# Designing a minibinder for antibiotic biosynthesis monooxygenase

The target is antibiotic biosynthesis monooxygenase.

Target sequence: MKKLGLLITVKAKKEKGDDVKAFLSNAVNLAREEKETITWYSFQIDESTFGIFDTFEDESGREAHLNGKIAKELMENAPELLAEEPSIKKIDVMSSK

Starting minibinder: SFEENLDPEDIRVFREMLEEFEELARRSPGDEAAFREFFSRRGAGSEAIAMMSILMRFAYARLKEEEGGPLRVAREFRRRLERAER

The predicted pose of the binder on its target:
């Protein structure tokens, strides 16, 4: 079971919530190509607040994800879509099933 | 904040990265290709450097078309580095 995670939270600009939702909904296809990303979730908290939670076996996998295509595409779209800088937090997974 | 959790080695690498960004921002503020190259080289580092590079790239992308934008990014991240060094 995966022991490390990454929690990314973003705030959409006014009127851009549907665009962020579409981006994150499609990003799962890129996540499936990441061999070291064990689980990957995108989620919505409210009208303008979205995120990604994903897990990795070790720091190498998380490092690869941070340098990967999803991160690059998020940053390429972020100036148009996001109201503020992303929140990026490393997670130690305490338990899961 | 993220910079509050950097170990000494990451602080040193961040300082070096920021010095290079500052020089580019001073010499060639409008050279988007040079900034793209700068960020390309930095995206393969440690987790901490990757996370910092992501945040700098976001700030650059927001400010690049504003007058003095790259220099404003440099000043913001210099403040973050100074907090990390304390």

None of these binders has been made or assayed, so every structure and binding effect here is a prediction.

## Helix 3 and the glycines before it

Q: Binder Glu4, in a loop, has no lasting target contact, while Phe58, in helix 3, lies against target Ala78, Leu82, Glu84, Glu85 and Pro86. What does p.Glu4Asp + p.Phe58Tyr do?

A: Computed binding goes up, and this mutant becomes the parent sequence. Asp4 also stays off the target. Tyr58 keeps the phenylalanine's neighbors except Leu82, and the backbone of binder Gly45 gains a hydrogen bond to target Glu63. A ring with a polar tip plausibly suits this partly polar patch, though neither substitution is tested alone.

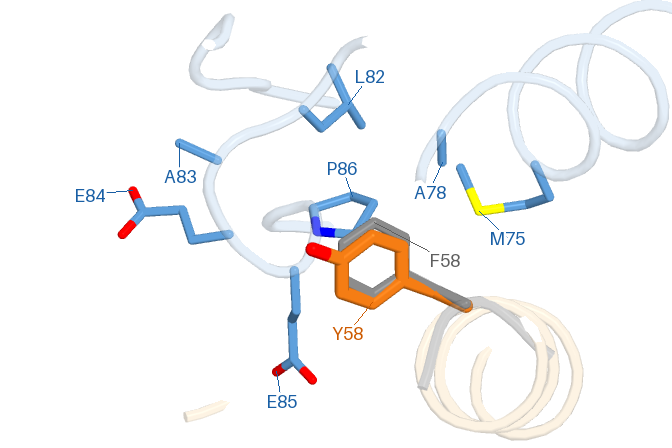
The p.Phe58Tyr substitution near target Ala78, Leu82 and Glu84 to Pro86, with the old side chain gray, the new one orange and target residues blue. Each close-up shows one of several predicted models, with close polar atoms joined by dashes; a bond that most other predictions lack is treated as absent in the text.

Q: Binder Gly43, in helix 2, grazes target Glu63 and Asn67. How does p.Gly43Met fare?

A: It is expected to hurt. Met43 finds no stable partner, although binder Glu47 gains a salt bridge to target Lys90. A large side chain may fit poorly here.

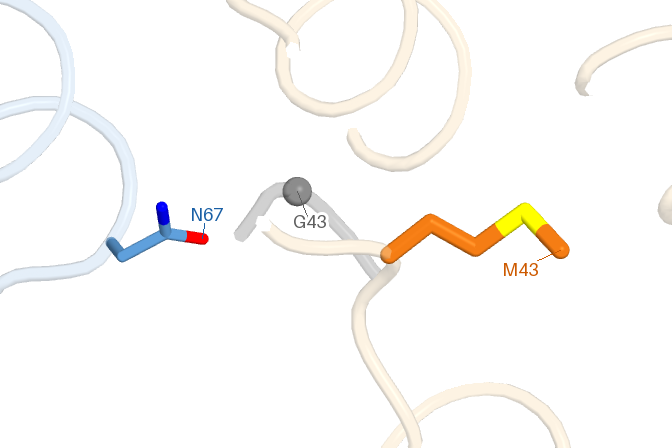
The p.Gly43Met substitution with target Asn67.

Q: In the loop before helix 3, binder Gly45 hydrogen-bonds through its backbone to target Glu63. What follows from p.Gly45Pro?

A: Computed binding goes down. Pro45 only brushes Glu63. Proline has no backbone NH to donate and restricts the loop's shape, either of which could cost the hydrogen bond.

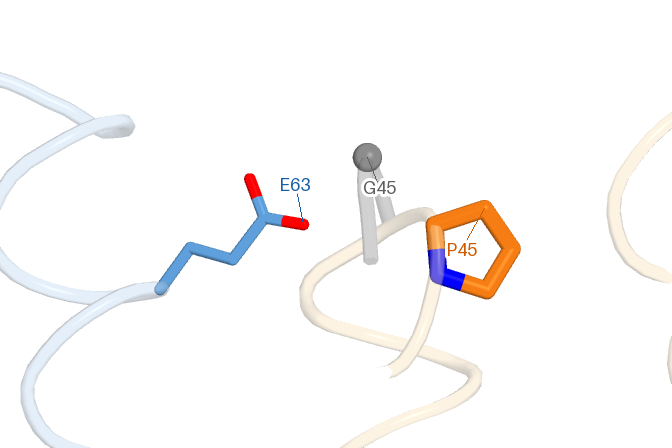
The p.Gly45Pro substitution with target Glu63.

## Charged positions and the edge of the interface

Q: Binder Arg80, in helix 4, forms a salt bridge with target Glu85. What is the effect of p.Arg80Met?

A: It is predicted to be strongly deleterious. The mutant cannot be placed reliably on the target. Methionine is long but uncharged, so the missing ion pair is the likely cause.

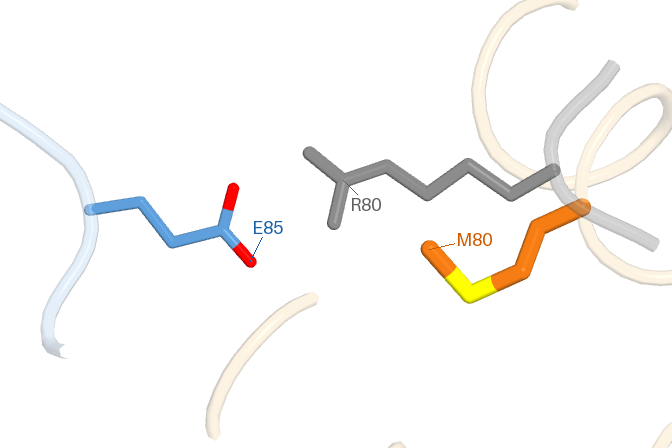
The p.Arg80Met substitution with target Glu85.

Q: Binder Gly43 still sits lightly against target Glu63 and Asn67. What about p.Gly43Leu?

A: This is expected to hurt, and the model settles on no trustworthy arrangement. As with methionine, added bulk may be the problem.

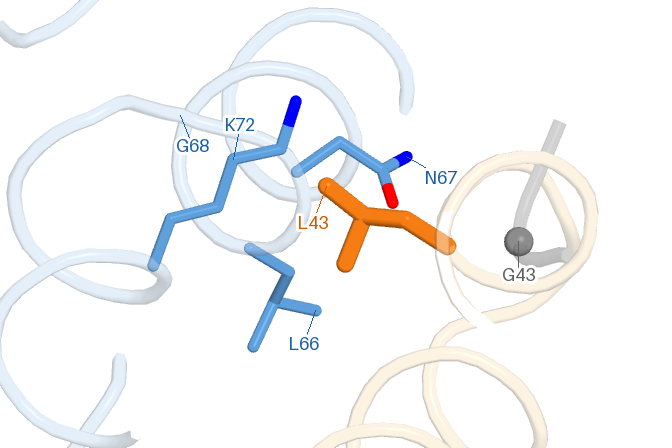
The p.Gly43Leu mutant laid onto the parent's pose, near target Leu66, Asn67, Gly68 and Lys72.

Q: Binder Glu47, in helix 3, rests against target Glu59, Arg62, Glu63 and Leu66, pairing with Arg62 but lying close to the like charge of Glu59. What does p.Glu47Lys do?

A: Computed binding goes down sharply, and the binder's placement becomes uncertain. Lysine might suit the nearby glutamates, but it cannot pair with target Arg62 and would probably repel both that residue and target Lys90.

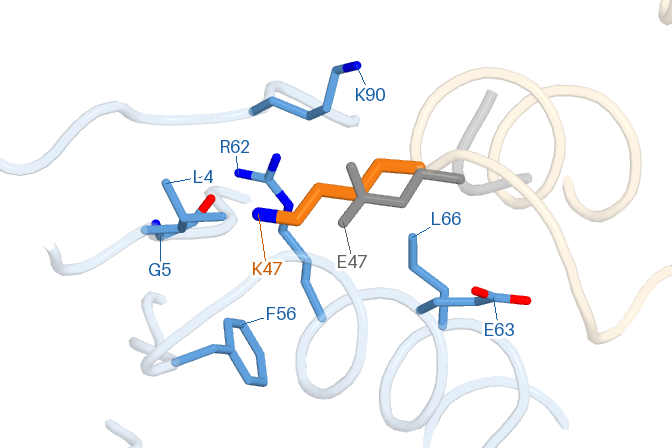
The p.Glu47Lys mutant laid onto the parent's pose, near target Arg62, Glu63, Leu66 and Lys90.

Q: Binder Arg80 pairs with target Glu85. How does p.Arg80Gln compare?

A: It is expected to hurt badly, with no dependable model of the complex. Glutamine can hydrogen-bond yet fails as methionine does, suggesting that arginine's charge and reach matter more than polarity alone.

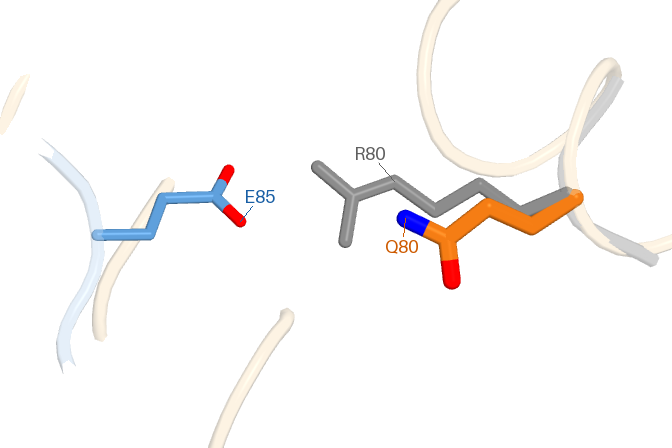
The p.Arg80Gln substitution with target Glu85.

Q: The backbone of binder loop residue Ser46 hydrogen-bonds to target Glu63. What happens with p.Ser46Asp?

A: The substitution is predicted to be roughly neutral, and the parent sequence stays. Asp46 keeps the bond, while binder Gly45 switches from target Glu63 to Asn67. A backbone contact probably depends little on this side chain.

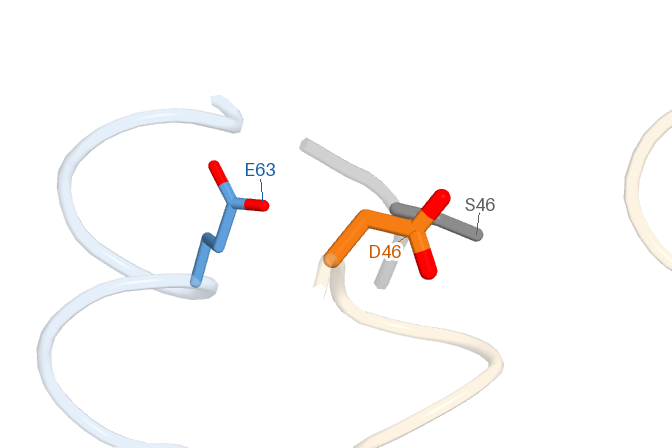
The p.Ser46Asp substitution with target Glu63.

Q: The binder's own Arg62, in helix 3, makes no persistent target contact. What comes of p.Arg62Gly?

A: Computed binding goes down. Gly62 is also out of contact, but binder Gly45 and Ser46 lose their hydrogen bonds to target Glu63, while Glu47 gains a salt bridge to target Lys90. Glycine may loosen the helix that carries most of the interface.

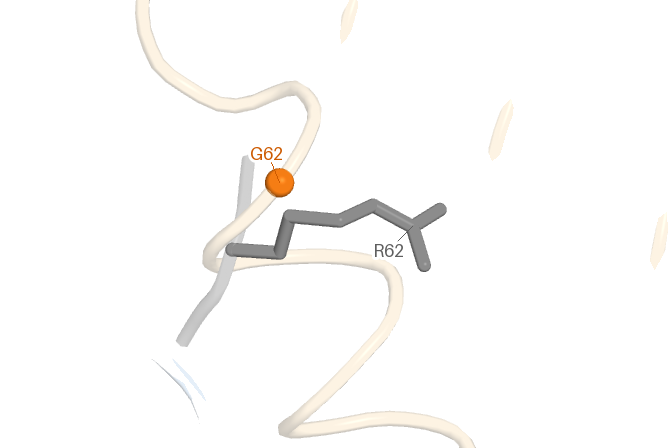
The binder's p.Arg62Gly substitution, with no target residue near enough to draw.

Q: Binder Glu47 pairs with target Arg62, and Tyr58 lies on target Ala78, Glu84, Glu85 and Pro86. What does p.Glu47Asp + p.Tyr58Glu do?

A: The pair is predicted to be highly deleterious, and no credible binding geometry emerges. Asp47 has less reach, and Glu58 replaces a ring with a negative charge near target glutamates. Either could contribute.

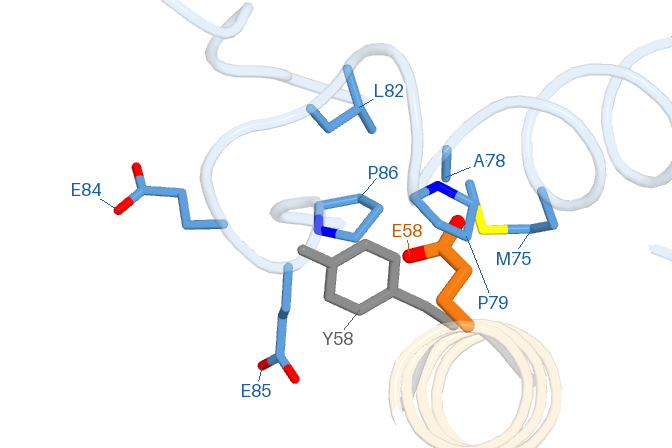
The p.Tyr58Glu substitution, with the mutant laid onto the parent's pose, near target Ala78, Glu84, Glu85 and Pro86.

## The binding face of helix 3

Q: Binder Arg57, in helix 3, leans on target Met75. What is the effect of p.Arg57Tyr?

A: Computed binding goes up substantially, and this mutant becomes the parent sequence. Tyr57 covers target Met75 and Pro79, nonpolar residues that probably suit a ring better than a charged chain.

The rest of the interface shifts too. Binder Tyr58 trades target Pro86 for Pro79, and in this parent it touches Leu82 and hydrogen-bonds to the backbone of target Leu82, Ala83 and Glu84. Binder Asp10, in helix 1, gains a salt bridge to target Lys90. Binder Gly45 and Ser46 release target Glu63, and Gly45 bonds to target Asn67 instead.

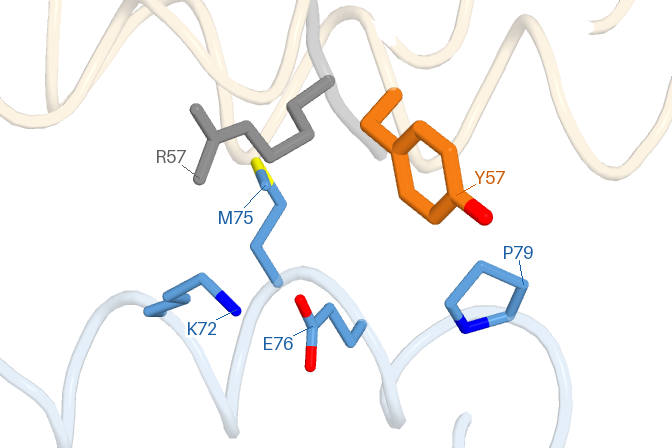
The p.Arg57Tyr substitution with target Lys72, Met75, Glu76 and Pro79.

Q: Binder Ile54, in helix 3, contacts target Met75 and Ile88, while Tyr58 nestles against target Ala78, Pro79 and the 82–85 loop. How does p.Ile54Val + p.Tyr58Ile fare?

A: It is expected to hurt severely, and the complex cannot be modelled with confidence. Both side chains shrink, and isoleucine has no hydroxyl to offer the target backbone. Their separate effects are unknown.

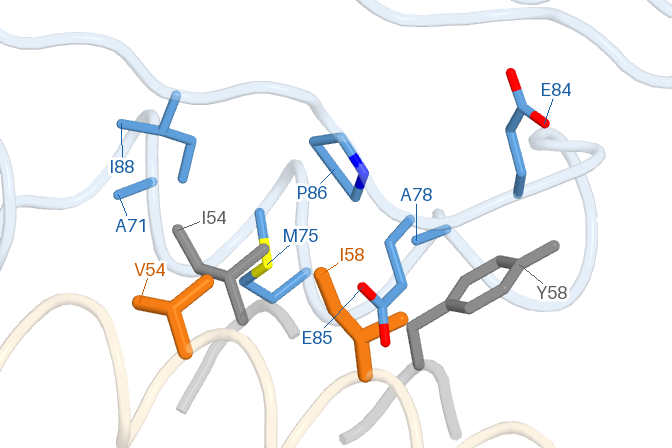
The p.Ile54Val + p.Tyr58Ile substitutions with target Met75, Ala78, Glu84, Glu85 and Ile88.

Q: Binder Glu47 now forms salt bridges with target Arg62 and Lys90, hydrogen-bonds to the backbone of Glu63 and touches Leu66. Binder Met51, a turn along the helix, meets target Leu66, Ile88 and Lys90. What does p.Glu47Tyr + p.Met51Ile do?

A: Computed binding goes down. Tyr47 keeps only the packing against Leu66 and Lys90, Ile51 no longer reaches Lys90, and binder Leu55 leaves target Pro86. The lost salt bridges are a likely cause, although the branched isoleucine may share responsibility.

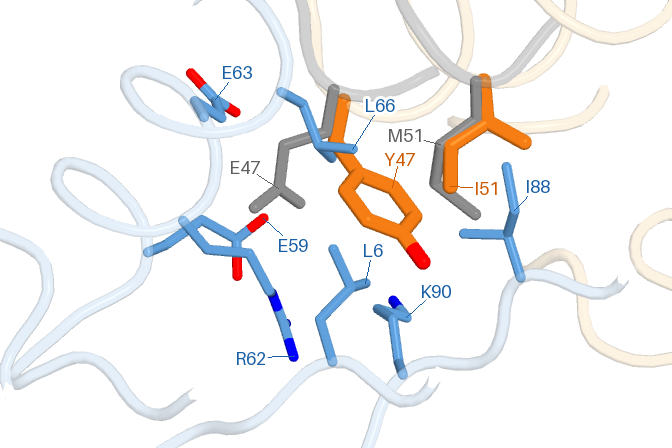
The p.Glu47Tyr + p.Met51Ile substitutions with target Arg62, Glu63, Leu66, Ile88 and Lys90.

## The connecting loop and the polar contacts

Q: Binder Arg42 and Gly43, in helix 2, both skim target Asn67. What follows from p.Arg42His + p.Gly43Tyr?

A: The combination is predicted to be deleterious. Neither new residue holds a target contact. This fits the earlier results for bulk at position 43, but contacts explain little here, and His42 may also matter.

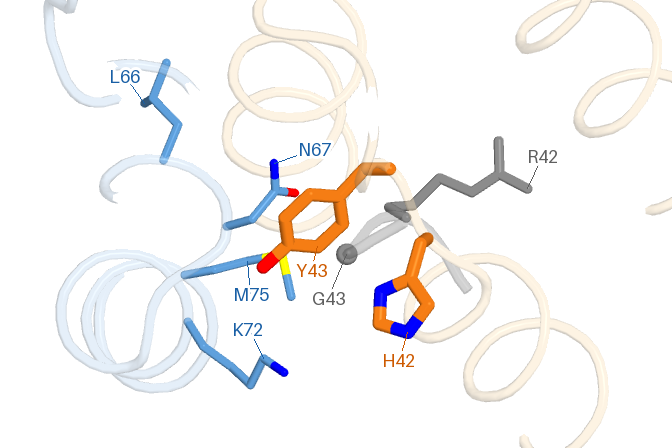
The p.Arg42His + p.Gly43Tyr substitutions, with the parent laid onto the mutant's pose, near target Leu66, Asn67, Lys72 and Met75.

Q: The backbone of binder Gly45 bonds to target Asn67, and Glu47 bridges target Arg62 and Lys90. What happens with p.Gly45Asn + p.Glu47Asp?

A: Computed binding goes down. Binder Asn45 and Ser46 make backbone bonds to target Glu63, and Arg42 settles against target Asn67. Asp47 keeps the Arg62 salt bridge and the bond to the Glu63 backbone, but loses the Lys90 salt bridge and sits near Glu63's negative charge. Aspartate may be too short to serve both basic residues, though the loop substitution could also contribute.

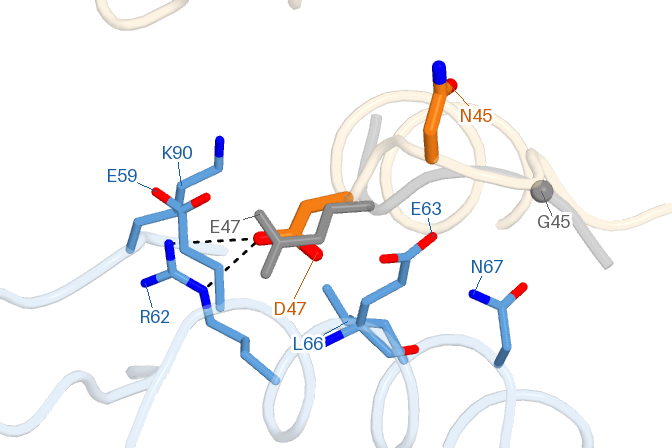
The p.Gly45Asn + p.Glu47Asp substitutions with target Arg62, Glu63, Asn67 and Lys90.

Q: Binder Glu47 pairs with target Arg62 and Lys90, and Tyr58 packs and hydrogen-bonds along the target's 82–85 loop. How does p.Glu47Leu + p.Tyr58Asp fare?

A: It is expected to hurt greatly, leaving the binding mode unresolved. Leucine cannot form salt bridges, and aspartate puts a short acid beside an acidic loop, so both sites probably suffer.

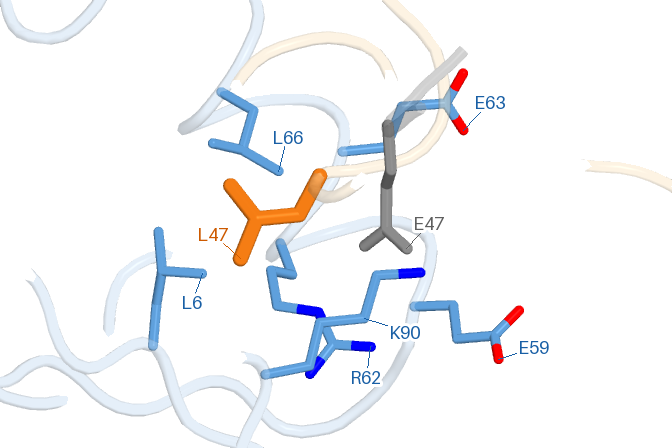
The p.Glu47Leu substitution, with the mutant laid onto the parent's pose, near target Arg62, Glu63, Leu66 and Lys90.

Q: Binder Tyr58 touches target Ala78, Pro79, Leu82, Glu84 and Glu85, and bonds to the backbone of target residues 82–84. What does p.Tyr58Gln do alone?

A: Computed binding goes down steeply. Gln58 retains only contact with Ala78 and a hydrogen bond to the Glu84 backbone. A polar tip apparently cannot replace the ring's broad surface.

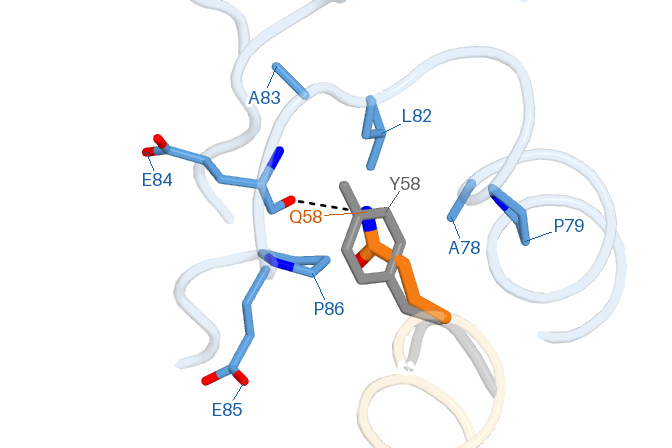
The p.Tyr58Gln substitution with target Ala78, Pro79 and Leu82 to Pro86.

Q: Binder Ser46 lies just within reach of target Glu63 and Asn67, while Tyr58 spans target Ala78, Pro79 and the 82–85 loop. What is the effect of p.Ser46Glu + p.Tyr58Leu?

A: It is predicted to be strongly deleterious. Glu46 makes a backbone bond to target Glu63 but brings like charges together. Leu58 touches target Ala78, Pro79 and Pro86 without hydrogen bonding. Binder Asp10, Ile54 and Leu55 lose their respective contacts with target Lys90, Ile88 and Pro86. Since an acid at 46 was tolerated in the previous parent, losing tyrosine is the likelier cause, though it is not isolated here.

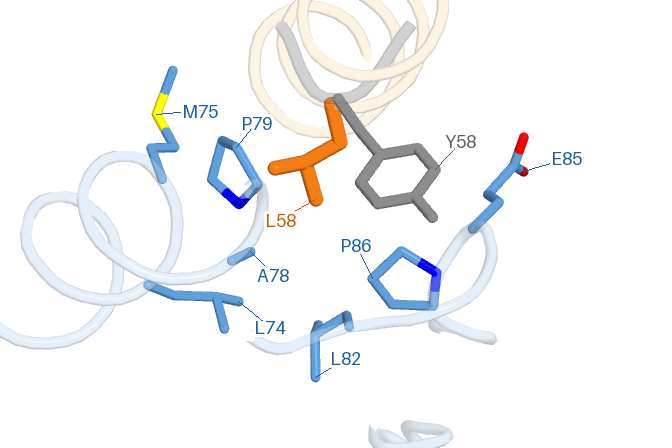
The p.Tyr58Leu substitution with target Met75, Ala78, Pro79, Leu82, Glu85 and Pro86.

Q: Binder Ser46 grazes target Glu63 and Asn67, and Arg80 pairs with target Glu85. What comes of p.Ser46Asn + p.Arg80Asn?

A: Computed binding goes down by a wide margin. Asn46 makes the same faint contacts as serine, and the backbone bond to target Asn67 passes from binder Gly45 to Gly43. Asn80 has no stable partner. The earlier single substitutions at 80 point to the lost salt bridge as the probable cause.

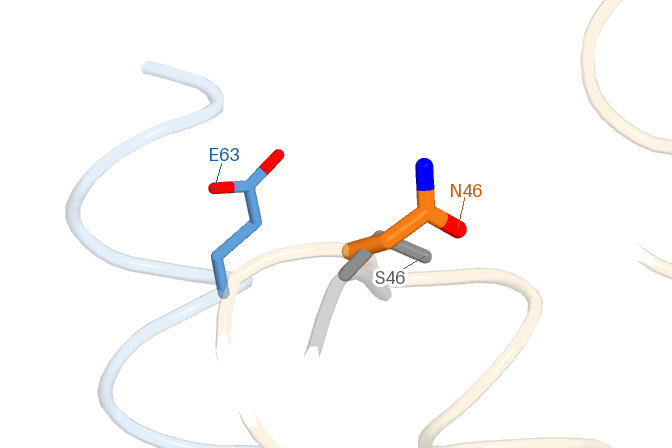
The p.Ser46Asn substitution with target Glu63.

## The whole interface

The best design carries p.Glu4Asp + p.Arg57Tyr + p.Phe58Tyr. Its interface is modelled with confidence, and its predicted binding is far better than the starting binder's.

Final sequence: SFEDNLDPEDIRVFREMLEEFEELARRSPGDEAAFREFFSRRGAGSEAIAMMSILMYYAYARLKEEEGGPLRVAREFRRRLERAER

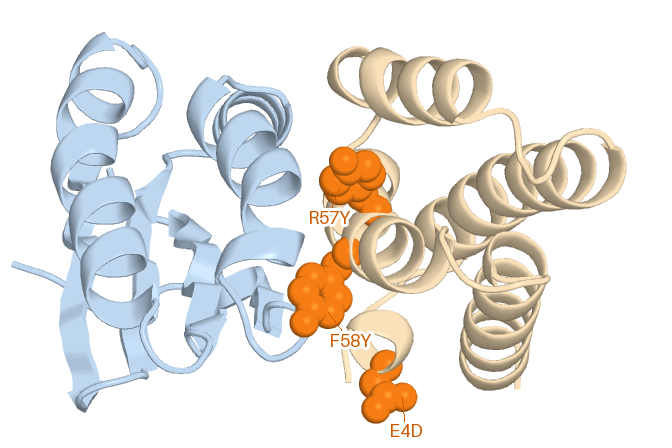
The final complex, with the target pale blue, the binder pale orange and side chains that differ from the start as orange spheres.

The predictions favor a mostly nonpolar face on binder helix 3. Ala50, Met51 and Ile54 together cover target Leu66, Met75 and Ile88, while Leu55 meets target Glu85 and Pro86, and Ala61 meets target Pro79. None of these is varied alone, so their ideal side chains remain open. Tyrosine is favored at binder position 57, over target Met75 and Pro79, and at 58, where it combines packing with hydrogen bonds to the target's loop backbone.

Around that face, the predictions favor complementary charges with enough reach: binder Glu47 for target Arg62 and Lys90, and binder Arg80 for target Glu85. Binder Asp10 also pairs with Lys90, though it is never varied. Glycine is the preferred residue among those tried at binder positions 43 and 45, while 46 tolerates aspartate in the parent where it is tested.

The predictions disfavor bulk at binder position 43, proline at 45, reversing or removing the charge at 47, nonaromatic residues at 58 and uncharged residues at 80. They also disfavor glycine at binder position 62, even though that position makes no lasting contact with the target.